The target is ATPase H+ transporting V0 subunit d2.

Target sequence: MNIEIMRNKLYKSYLEAFYKFCEKQGGTTAEIMCPVLEFEADRRAFIITINSFGTELSKDDREKLYPTCGKLYPEGLHLLANADDYEQVKCVADYYAEYKALFEEVGSGTGEKTLEDAFFEYEVKMNVLAFNNQFHFGVFYAYIKLKEQESRNIVWIAECISQRHRTKINNYIPIF

Starting minibinder sequence: GDDSDDDIVERARRSWSEFEDFLDSRESYLEDKLANPGDLSDDDIEQARIALVFVRFHKEYFFN

A model of the two together, with the target as the first chain:
């Protein structure tokens, strides 16, 4: 059993469900939340790919972990799944103006900014814009709180979903 | 033993209980505000409605 794989699958499921929910709400909710969630989906895909290098995670299994509600879906995700190193990840990012800029900032050699720092700064900017509209303070807070829970407690997220959907899990993962 | 595993499980259980308590508390607060809006603006009332829908989505997704 691989805790990191289960954690990524659970977050993918949640992110896709929350994105579809926001999309169904439409209007201002979708206009504010969908871009934030699209970025989060793609950030996860990049980080999953980079962290998979040198591990036992196969390229096919890597692709199954990607959230599909971002701008990389479907062609960018396929290219990421087949990337062999960081430089190939940058090549994928080059097709997307906003991601190209983020990766160039890290690779410039002018600073010590990590890729995670760059994504964090961009995400903060997006969240500040959503907050300044004062549209969804409760939703914004719940989203931030959920990100905190992800970093604290992957085992319990997996157990919660397993307990709620045990028959579904058994049907989809029959061998342990 | 498994003392570190038991510690992780206990922290996890507490963290999930805190998250459930947070969602329940937010739901009750928003329900009270919508039932007794007082001098809330129309914008505040609409924001509270949307927030309540989102809280209920998270409760349903994680704890139903």
């Amino acid at each position: 059993m691989n805790i990191e794989i289960m954690r990524n699958k659970l977050y993918k499921s949640y992110l896709e469900a929350f994105y579809k929910f926001c999309e169904k709400q439409g209007g201002t909710t979708a206009e504010i939340m969908c871009p934030v969630l699209e970025f989060e989906a793609d950030r996860r895909a990049f980080i999953i790919t980079i962290n998979s290098f040198g591990t036992e995670l196969s390229k096919d299994d890597r692709e199954k972990l990607y959230p599909t509600c971002g701008k990389l879906y479907p062609e960018g995700l396929h290219l990421l799944a087949n990337a062999d190193d960081y430089e190939q990840v940058k090549c994928v990012a080059d097709y997307y103006a906003e991601y190209k800029a983020l990766f160039e900032e890290v690779g410039s050699g002018t600073g010590e900014k990590t890729l995670e720092d760059a994504f964090f700064e961009y995400e903060v900017k997006m969240n500040v814009l959503a907050f300044n509209n004062q549209f969804h303070f409760g939703v914004f807070y719940a989203y931030i709180k959920l990100k905190e829970q992800e970093s604290r407690n992957i085992v319990w997220i997996a157990e919660c979903i397993s307990q709620r959907h045990r028959t579904k899990i058994n049907n989809y993962i029959p061998i342990f | 033993g498994d003392d570190s595993d038991d510690d992780i499980v206990e922290r996890a259980r507490r963290s999930w209980s805190e998250f459930e308590d947070f969602l329940d508390s937010r739901e009750s607060y928003l329900e009270d505000k919508l039932a007794n809006p007082g001098d809330l603006s129309d914008d505040d009332i609409e924001q509270a409605r949307i927030a309540l829908v989102f809280v209920r989505f998270h409760k349903e997704y994680f704890f139903n």

All structures and binding effects described here come from computation, not measurement.

## Round 1: Phe62→Asp

Phe62, near the end of the binder's second helix, packs against the target's Tyr14 and Leu146. Changing it to Asp is predicted to weaken binding, and the starting sequence remains the working design. The variant cannot be placed with confidence; a short carboxylate is probably a poor substitute for a ring against these largely nonpolar side chains.

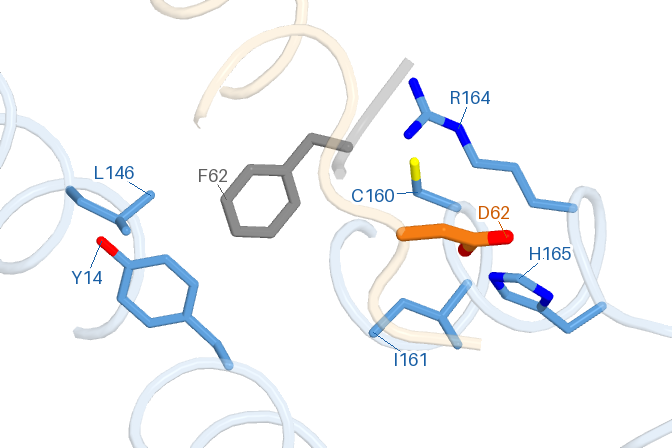
Phe62→Asp laid onto the earlier pose near target Tyr14 and Leu146, with the old side chain gray, the new one orange and target residues blue. Only one of the repeated predictions is pictured each time, with dashes for its possible hydrogen bonds; the discussion ignores those that don't recur across predictions.

## Round 2: Ala51→Asn

Ala51, in the second helix, only grazes the target's Gly138 and Val139. With Asn here, predicted affinity rises, and the substitution is kept. The binder shifts, and Asn51 lightly brushes the target from Phe135 to Val139. An amide could suit the backbone of this stretch, but such faint contacts do not establish the cause.

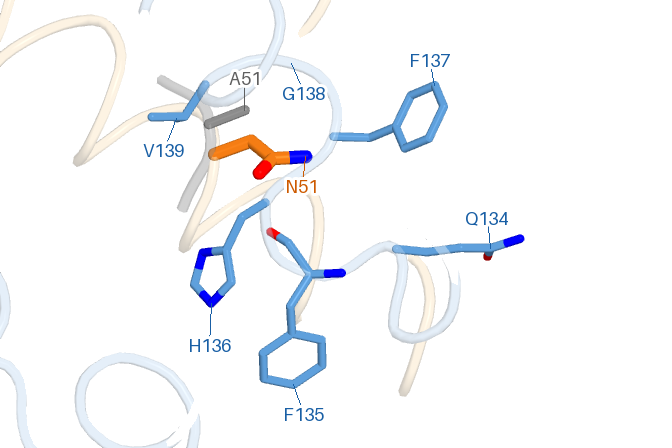
Ala51→Asn beside target residues Gln134 to Val139.

## Round 3: Asn51→Val + Tyr61→Arg

Asn51 has only those light contacts, while Tyr61, further along the helix, packs on the target's Tyr14 and Ala17 and hydrogen-bonds to the Tyr14 backbone. The pair gives a large predicted loss and is discarded. No reliable pose emerges. Flexible, charged Arg may fail to replace the ring's packing, though Val51 could also be responsible.

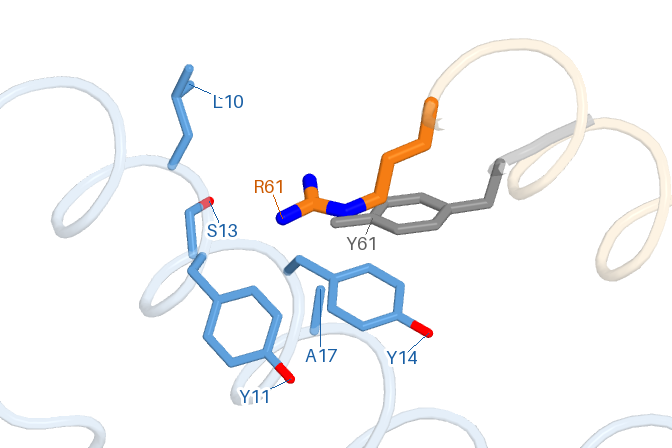
Tyr61→Arg near target Ser13, Tyr14 and Ala17.

## Round 4: Val53→Glu + Phe54→Leu

In the middle of the second helix, Val53 packs on the target's Phe21, and Phe54 on its Phe21, Thr29, Met33, His136 and Val139. Together the substitutions are predicted to strengthen binding, and both enter the working design.

Glu53 still packs on Phe21 and adds a hydrogen bond to Thr29, while Leu54 settles among Phe18, Met33, Phe137 and Phe140. As the pose shifts, binder Ile50 gains target Thr28 and binder Phe22 loses target Tyr141. Glu plausibly suits a partly polar rim and the smaller Leu a crowded hydrophobic pocket, but their contributions cannot be separated.

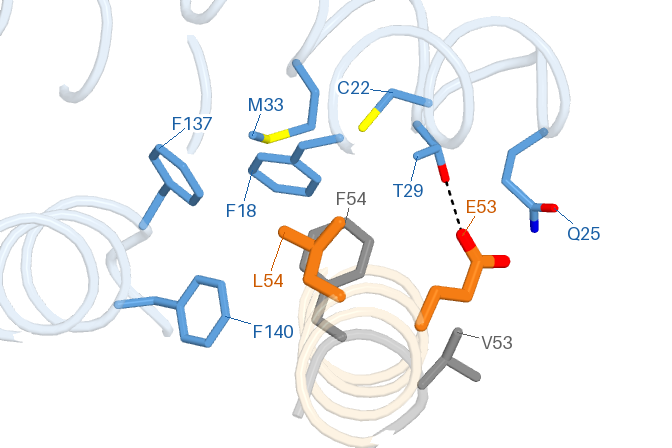
Val53→Glu + Phe54→Leu with target Phe18, Thr29, Met33, Phe137 and Phe140.

## Round 5: Asn51→Leu + His58→Ala

Asn51 now just brushes the target's Phe135. His58, on the same helix, hydrogen-bonds to the target's Tyr14 and packs among Tyr14, Phe18, Phe140 and Ile144. Predicted affinity falls sharply, so neither substitution stays. The binder's placement becomes uncertain. Ala can supply neither the hydrogen bond nor the ring's packing, a likely cost, although Asn51 has been removed too.

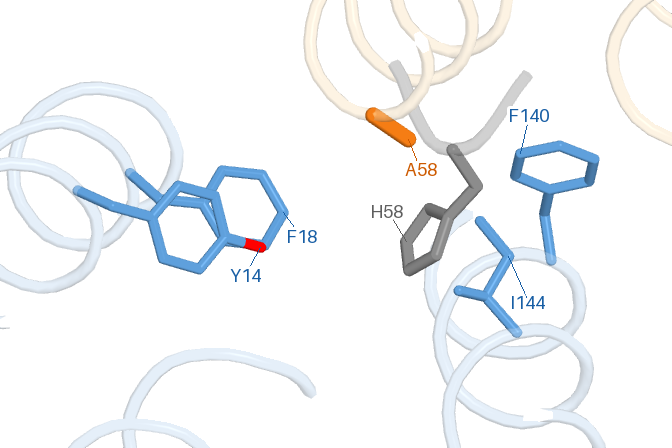
His58→Ala with target Tyr14, Phe18, Phe140 and Ile144.

## Round 6: Gln47→Val + His58→Tyr

Gln47, early in the second helix, rests on the target's Phe135, and His58 sits in its aromatic cluster beside target Tyr14. This combination is predicted to be strongly deleterious and is dropped. There is no dependable pose to inspect. Tyr may be too long for the space His occupies, and β-branched Val is a poorer helix former than Gln.

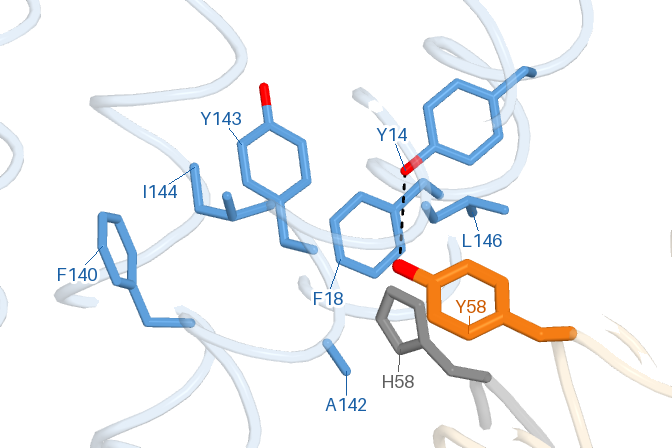
His58→Tyr near target Tyr14, Phe18, Phe140 and Ile144.

## Round 7: Ser15→Asp + Phe62→Tyr

Ser15, in the first helix, lies in glancing contact with the target's Lys147 and Glu150, while Phe62 packs on its Tyr14. The result is a large predicted loss, leaving the working design unchanged.

In a shifted pose, Asp15 forms a salt bridge with target Arg152 and Tyr62 still packs on Tyr14. Binder Trp16, Phe22 and Leu54 also gain contacts. None of this explains the loss, a reminder that a new salt bridge does not guarantee a better interface.

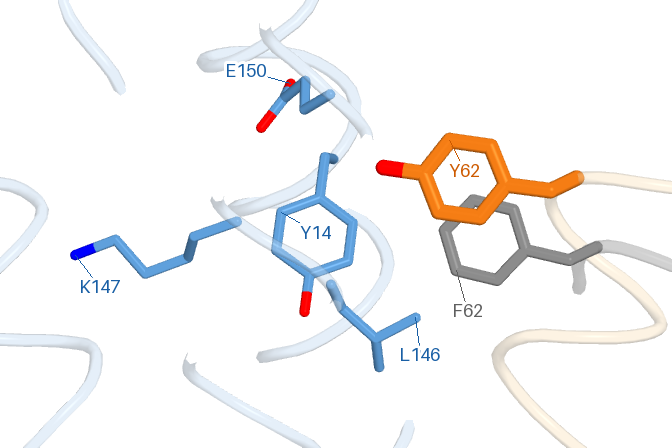
Phe62→Tyr near target Tyr14, Leu146, Lys147 and Glu150.

## Round 8: Tyr29→Arg + Leu54→Trp

The binder's Tyr29, in the first helix, has no consistent target contact, whereas Leu54 nestles among the target's Phe18, Met33, Phe137 and Phe140. The pair is predicted to weaken binding greatly and is set aside. No convincing pose is found. The bulky indole probably overfills the pocket, though Arg29 might disturb the binder itself.

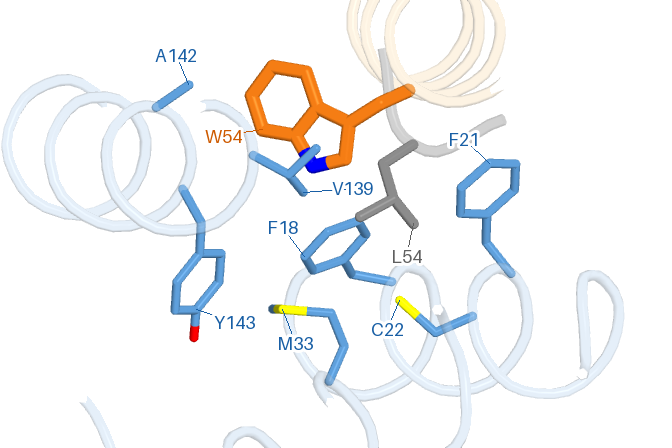
Leu54→Trp near target Phe18, Phe21, Met33 and Val139.

## Round 9: Ser15→Thr

Ser15 only skims the target's Lys147 and Glu150. Thr is predicted to be neutral and is not adopted. It makes no lasting target contact, and binder Gln47 leaves target Phe135 as the pose shifts. Exchanging one small hydroxyl side chain for another seems to matter little at this loosely engaged position.

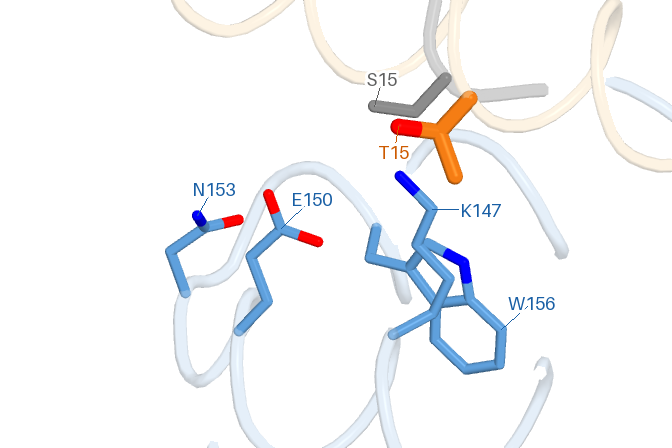
Ser15→Thr near target Lys147, Glu150, Asn153 and Trp156.

## Round 10: Phe57→Tyr + Phe62→Tyr

Both rings belong to the second helix, with Phe57 against the target's Ala17, Phe18 and Phe21, and Phe62 against its Tyr14. Predicted affinity falls steeply, and both stay Phe. The variant has no trustworthy pose. Burying a hydroxyl without a hydrogen-bond partner is costly and could account for this. Tyr62 has now appeared in two unfavorable pairs, but never alone.

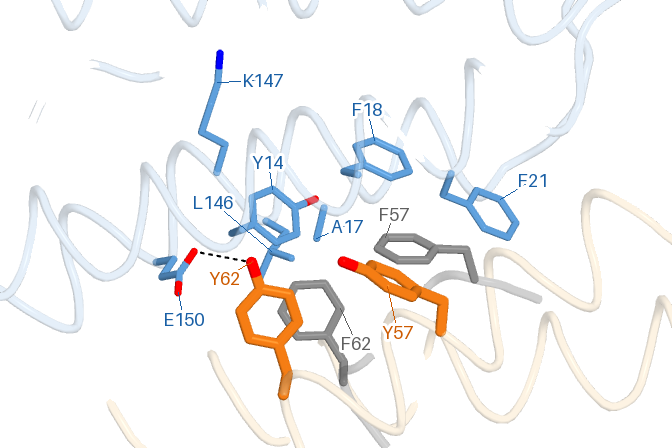
Phe57→Tyr + Phe62→Tyr with target Tyr14, Ala17, Phe18 and Phe21.

## Round 11: Ile8→Met + Glu18→Val

In the binder's first helix, Ile8 packs on the target's Trp156 and Ile157, and Glu18 scarcely reaches its Tyr143. A large predicted loss follows, and the pair is rejected. With the pose unresolved, the cause is open: flexible Met may pack less snugly than Ile, or Val may destabilize the helix.

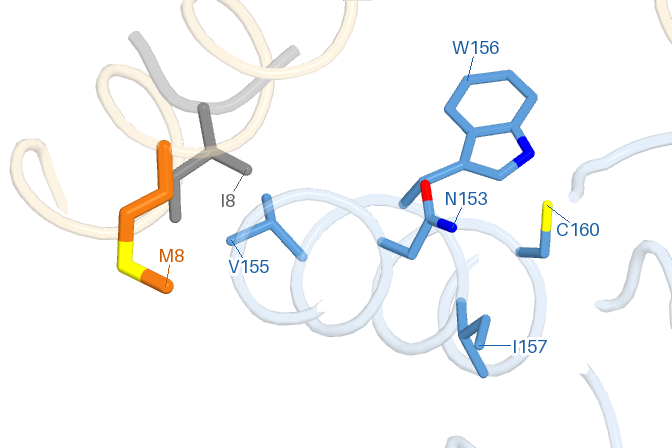
Ile8→Met near target Trp156, Ile157 and Cys160.

## Round 12: Glu18→Met + Leu54→Trp

Binder Glu18 is at the fringe of target Tyr143, and Leu54 occupies the pocket lined by target Phe18, Met33, Phe137 and Phe140. These substitutions are predicted to be highly deleterious and are not retained. Again the binder cannot be docked reliably. Trp54 has fared badly with two different partners, which supports crowding, although both variants lacking Glu18 have also fared badly.

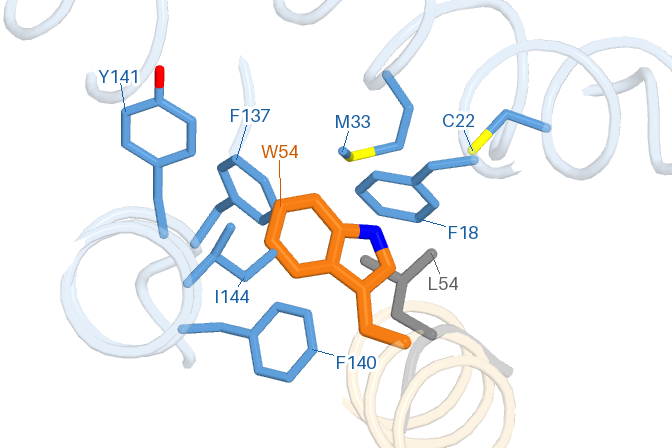
Leu54→Trp laid onto the earlier pose among target Phe18, Met33, Phe137 and Phe140.

## Round 13: Val9→Leu + Gln47→Met

Val9, in the first helix, touches the target's Ile157, and Gln47, in the second, packs on its Phe135. This pair brings a predicted gain and becomes part of the working design.

Met47 packs on target Ile32, while Leu9 has no persistent contact. The pose adjusts, bringing binder Phe22 onto target Phe140 and binder Ala48 onto target Phe135. The long, nonpolar Met may reach a patch that the short Val of round 6 could not. Leu also favors a helix more than Val does, so either substitution could contribute.

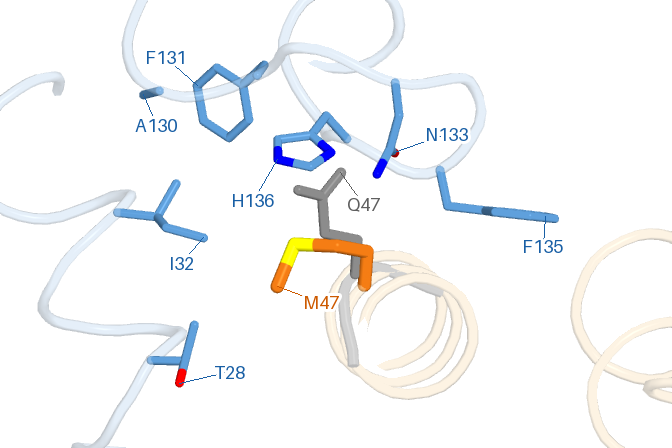
Gln47→Met near target Thr28, Ile32 and Phe135.

## Round 14: Glu53→Thr + His58→Tyr

Glu53 packs on the target's Phe21 and now hydrogen-bonds to both Gln25 and Thr29; His58 retains its hydrogen bond to target Tyr14 and the surrounding packing. The change is predicted to weaken binding severely and is not carried forward.

The binder adopts a different pose. Thr53 lands on target Tyr14, while Tyr58 packs on Tyr11, Ile144 and Glu148 and hydrogen-bonds to Lys145 and Glu148. Removing two polar anchors at once probably undoes the original arrangement, and the new contacts do not appear to compensate.

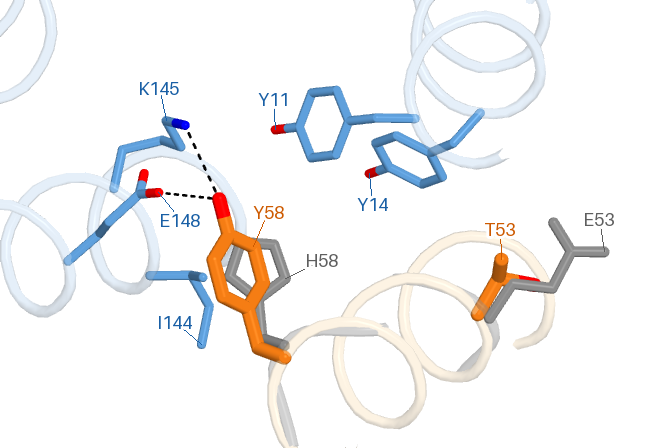
Glu53→Thr + His58→Tyr, with the old binder laid onto the new pose, near target Tyr11, Tyr14, Ile144, Lys145 and Glu148.

## Round 15: Arg14→Asp + Ile50→Val

The binder's Arg14, in the first helix, has no stable target contact, and Ile50, in the second, packs on target Thr28 and Thr29. Predicted affinity holds about level, so the working design stands.

Val50 keeps both threonines and adds target Phe137. Binder Glu46 gains a hydrogen bond to target Thr28, but binder Phe19 loses target Tyr143, and Leu23 and His58 lose target Phe140. These changes may roughly cancel.

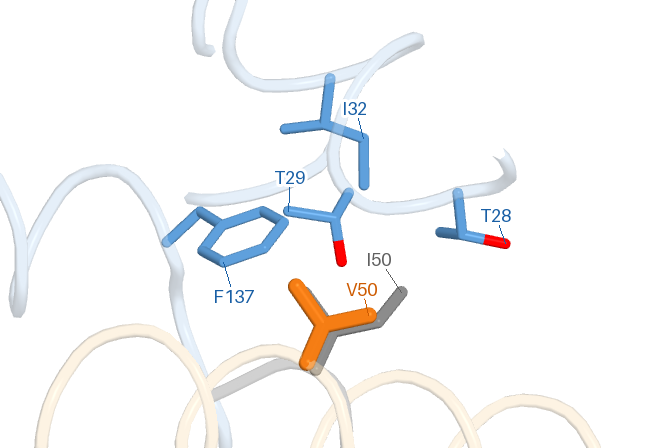
Ile50→Val with target Thr28, Thr29, Ile32 and Phe137.

## Round 16: Arg14→Asp

Here the non-contacting Arg14 is replaced on its own. The charge reversal is predicted to be neutral and is left out. Asp14 likewise stays clear of the target, which probably explains the tolerance, although a shift in pose costs binder Phe19, Leu23 and Asn51 some packing. By comparison, Val50 seems to have made little difference in the previous round.

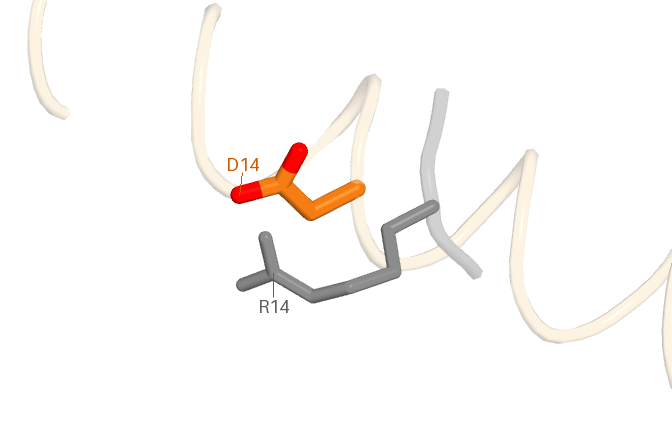
Arg14→Asp, with no target residue close enough to be drawn.

## Round 17: Arg13→Ile

Neighboring Arg13 also lacks a regular partner on the target. Ile is nevertheless predicted to weaken binding, and Arg stays. Ile13 makes no steady contact either, but the binder moves: its Phe19 loses target Lys147, and its Leu40 and Asp44 lose target Phe135. The effect looks indirect, perhaps reflecting a less favorable helix surface.

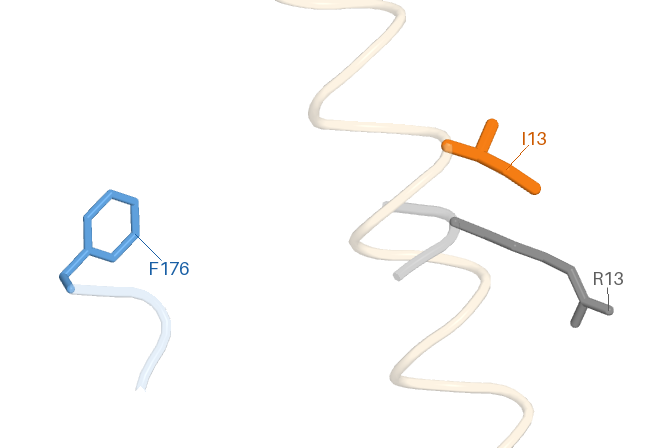
Arg13→Ile with target Phe176.

## Round 18: Trp16→Pro + Tyr29→Phe

In the first helix, Trp16 lightly touches the target's Ser151, and Tyr29 its Gln134 and Phe135. Predicted affinity is essentially unchanged, and neither substitution is taken up.

In a shifted pose, Pro16 packs on target Glu159, Cys160 and Gln163, while Phe29 has no consistent contact. Binder Glu46 and Leu54 gain contacts, but Ser15 loses its hydrogen bond to target Glu150 and Phe19 loses packing. Proline usually disrupts helices, so this tolerance deserves caution.

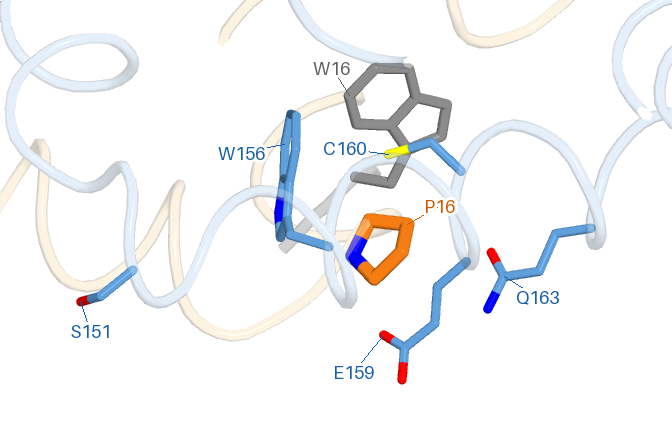
Trp16→Pro near target Ser151, Glu159, Cys160 and Gln163.

## The final design

The best design overall comes from round 13 and carries Val9→Leu + Gln47→Met + Ala51→Asn + Val53→Glu + Phe54→Leu. It shows a large predicted gain over the start, with a confidently modelled interface.

Final sequence: GDDSDDDILERARRSWSEFEDFLDSRESYLEDKLANPGDLSDDDIEMARINLELVRFHKEYFFN

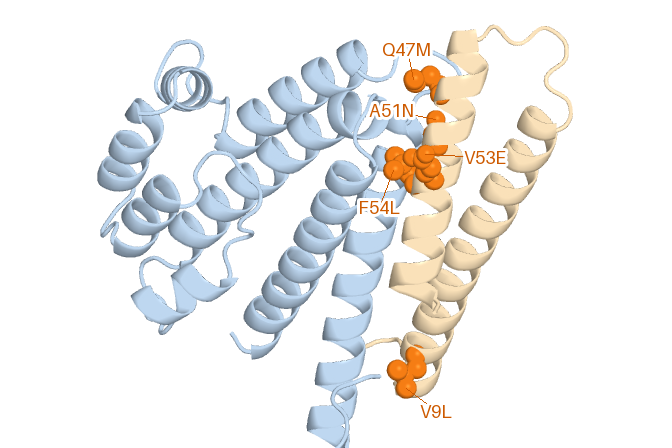
The final complex, with the target pale blue, the binder pale orange and side chains that differ from the start as orange spheres.

## What this target wants

The predictions favor a second helix that lays closely fitted side chains along the target's aromatic surface. That means Leu54 against target Phe18, Met33 and Phe137, Phe57 against Ala17, Phe18 and Phe21, and Tyr61 and Phe62 against Tyr14. Met47 reaches target Ile32, and either Ile or Val serves at binder position 50.

The favored polar residues each have a partner. His58 hydrogen-bonds to target Tyr14, Glu53 to Gln25 and Thr29, and Asn51, in the final model, to the Phe135 backbone. Binder Lys33, Leu40, Asp44 and Ala48 also gather around that phenylalanine. The first helix adds hydrophobic support, with Ile8 and Ala12 on target Ile157, Ile161 and Ile154, and Phe19, Phe22 and Leu23 over target Phe140, Tyr143 and Ile144.

The predictions disfavor Asp62 and Ile13, each tested alone. On the weaker evidence of paired substitutions, they also argue against Trp54, Ala or Tyr at 58, Val or Leu at 51, Arg61, and added hydroxyls at 57 and 62. Position 14 tolerates charge reversal and position 15 accepts Thr, but extra bulk or new contacts alone do not reliably raise predicted affinity.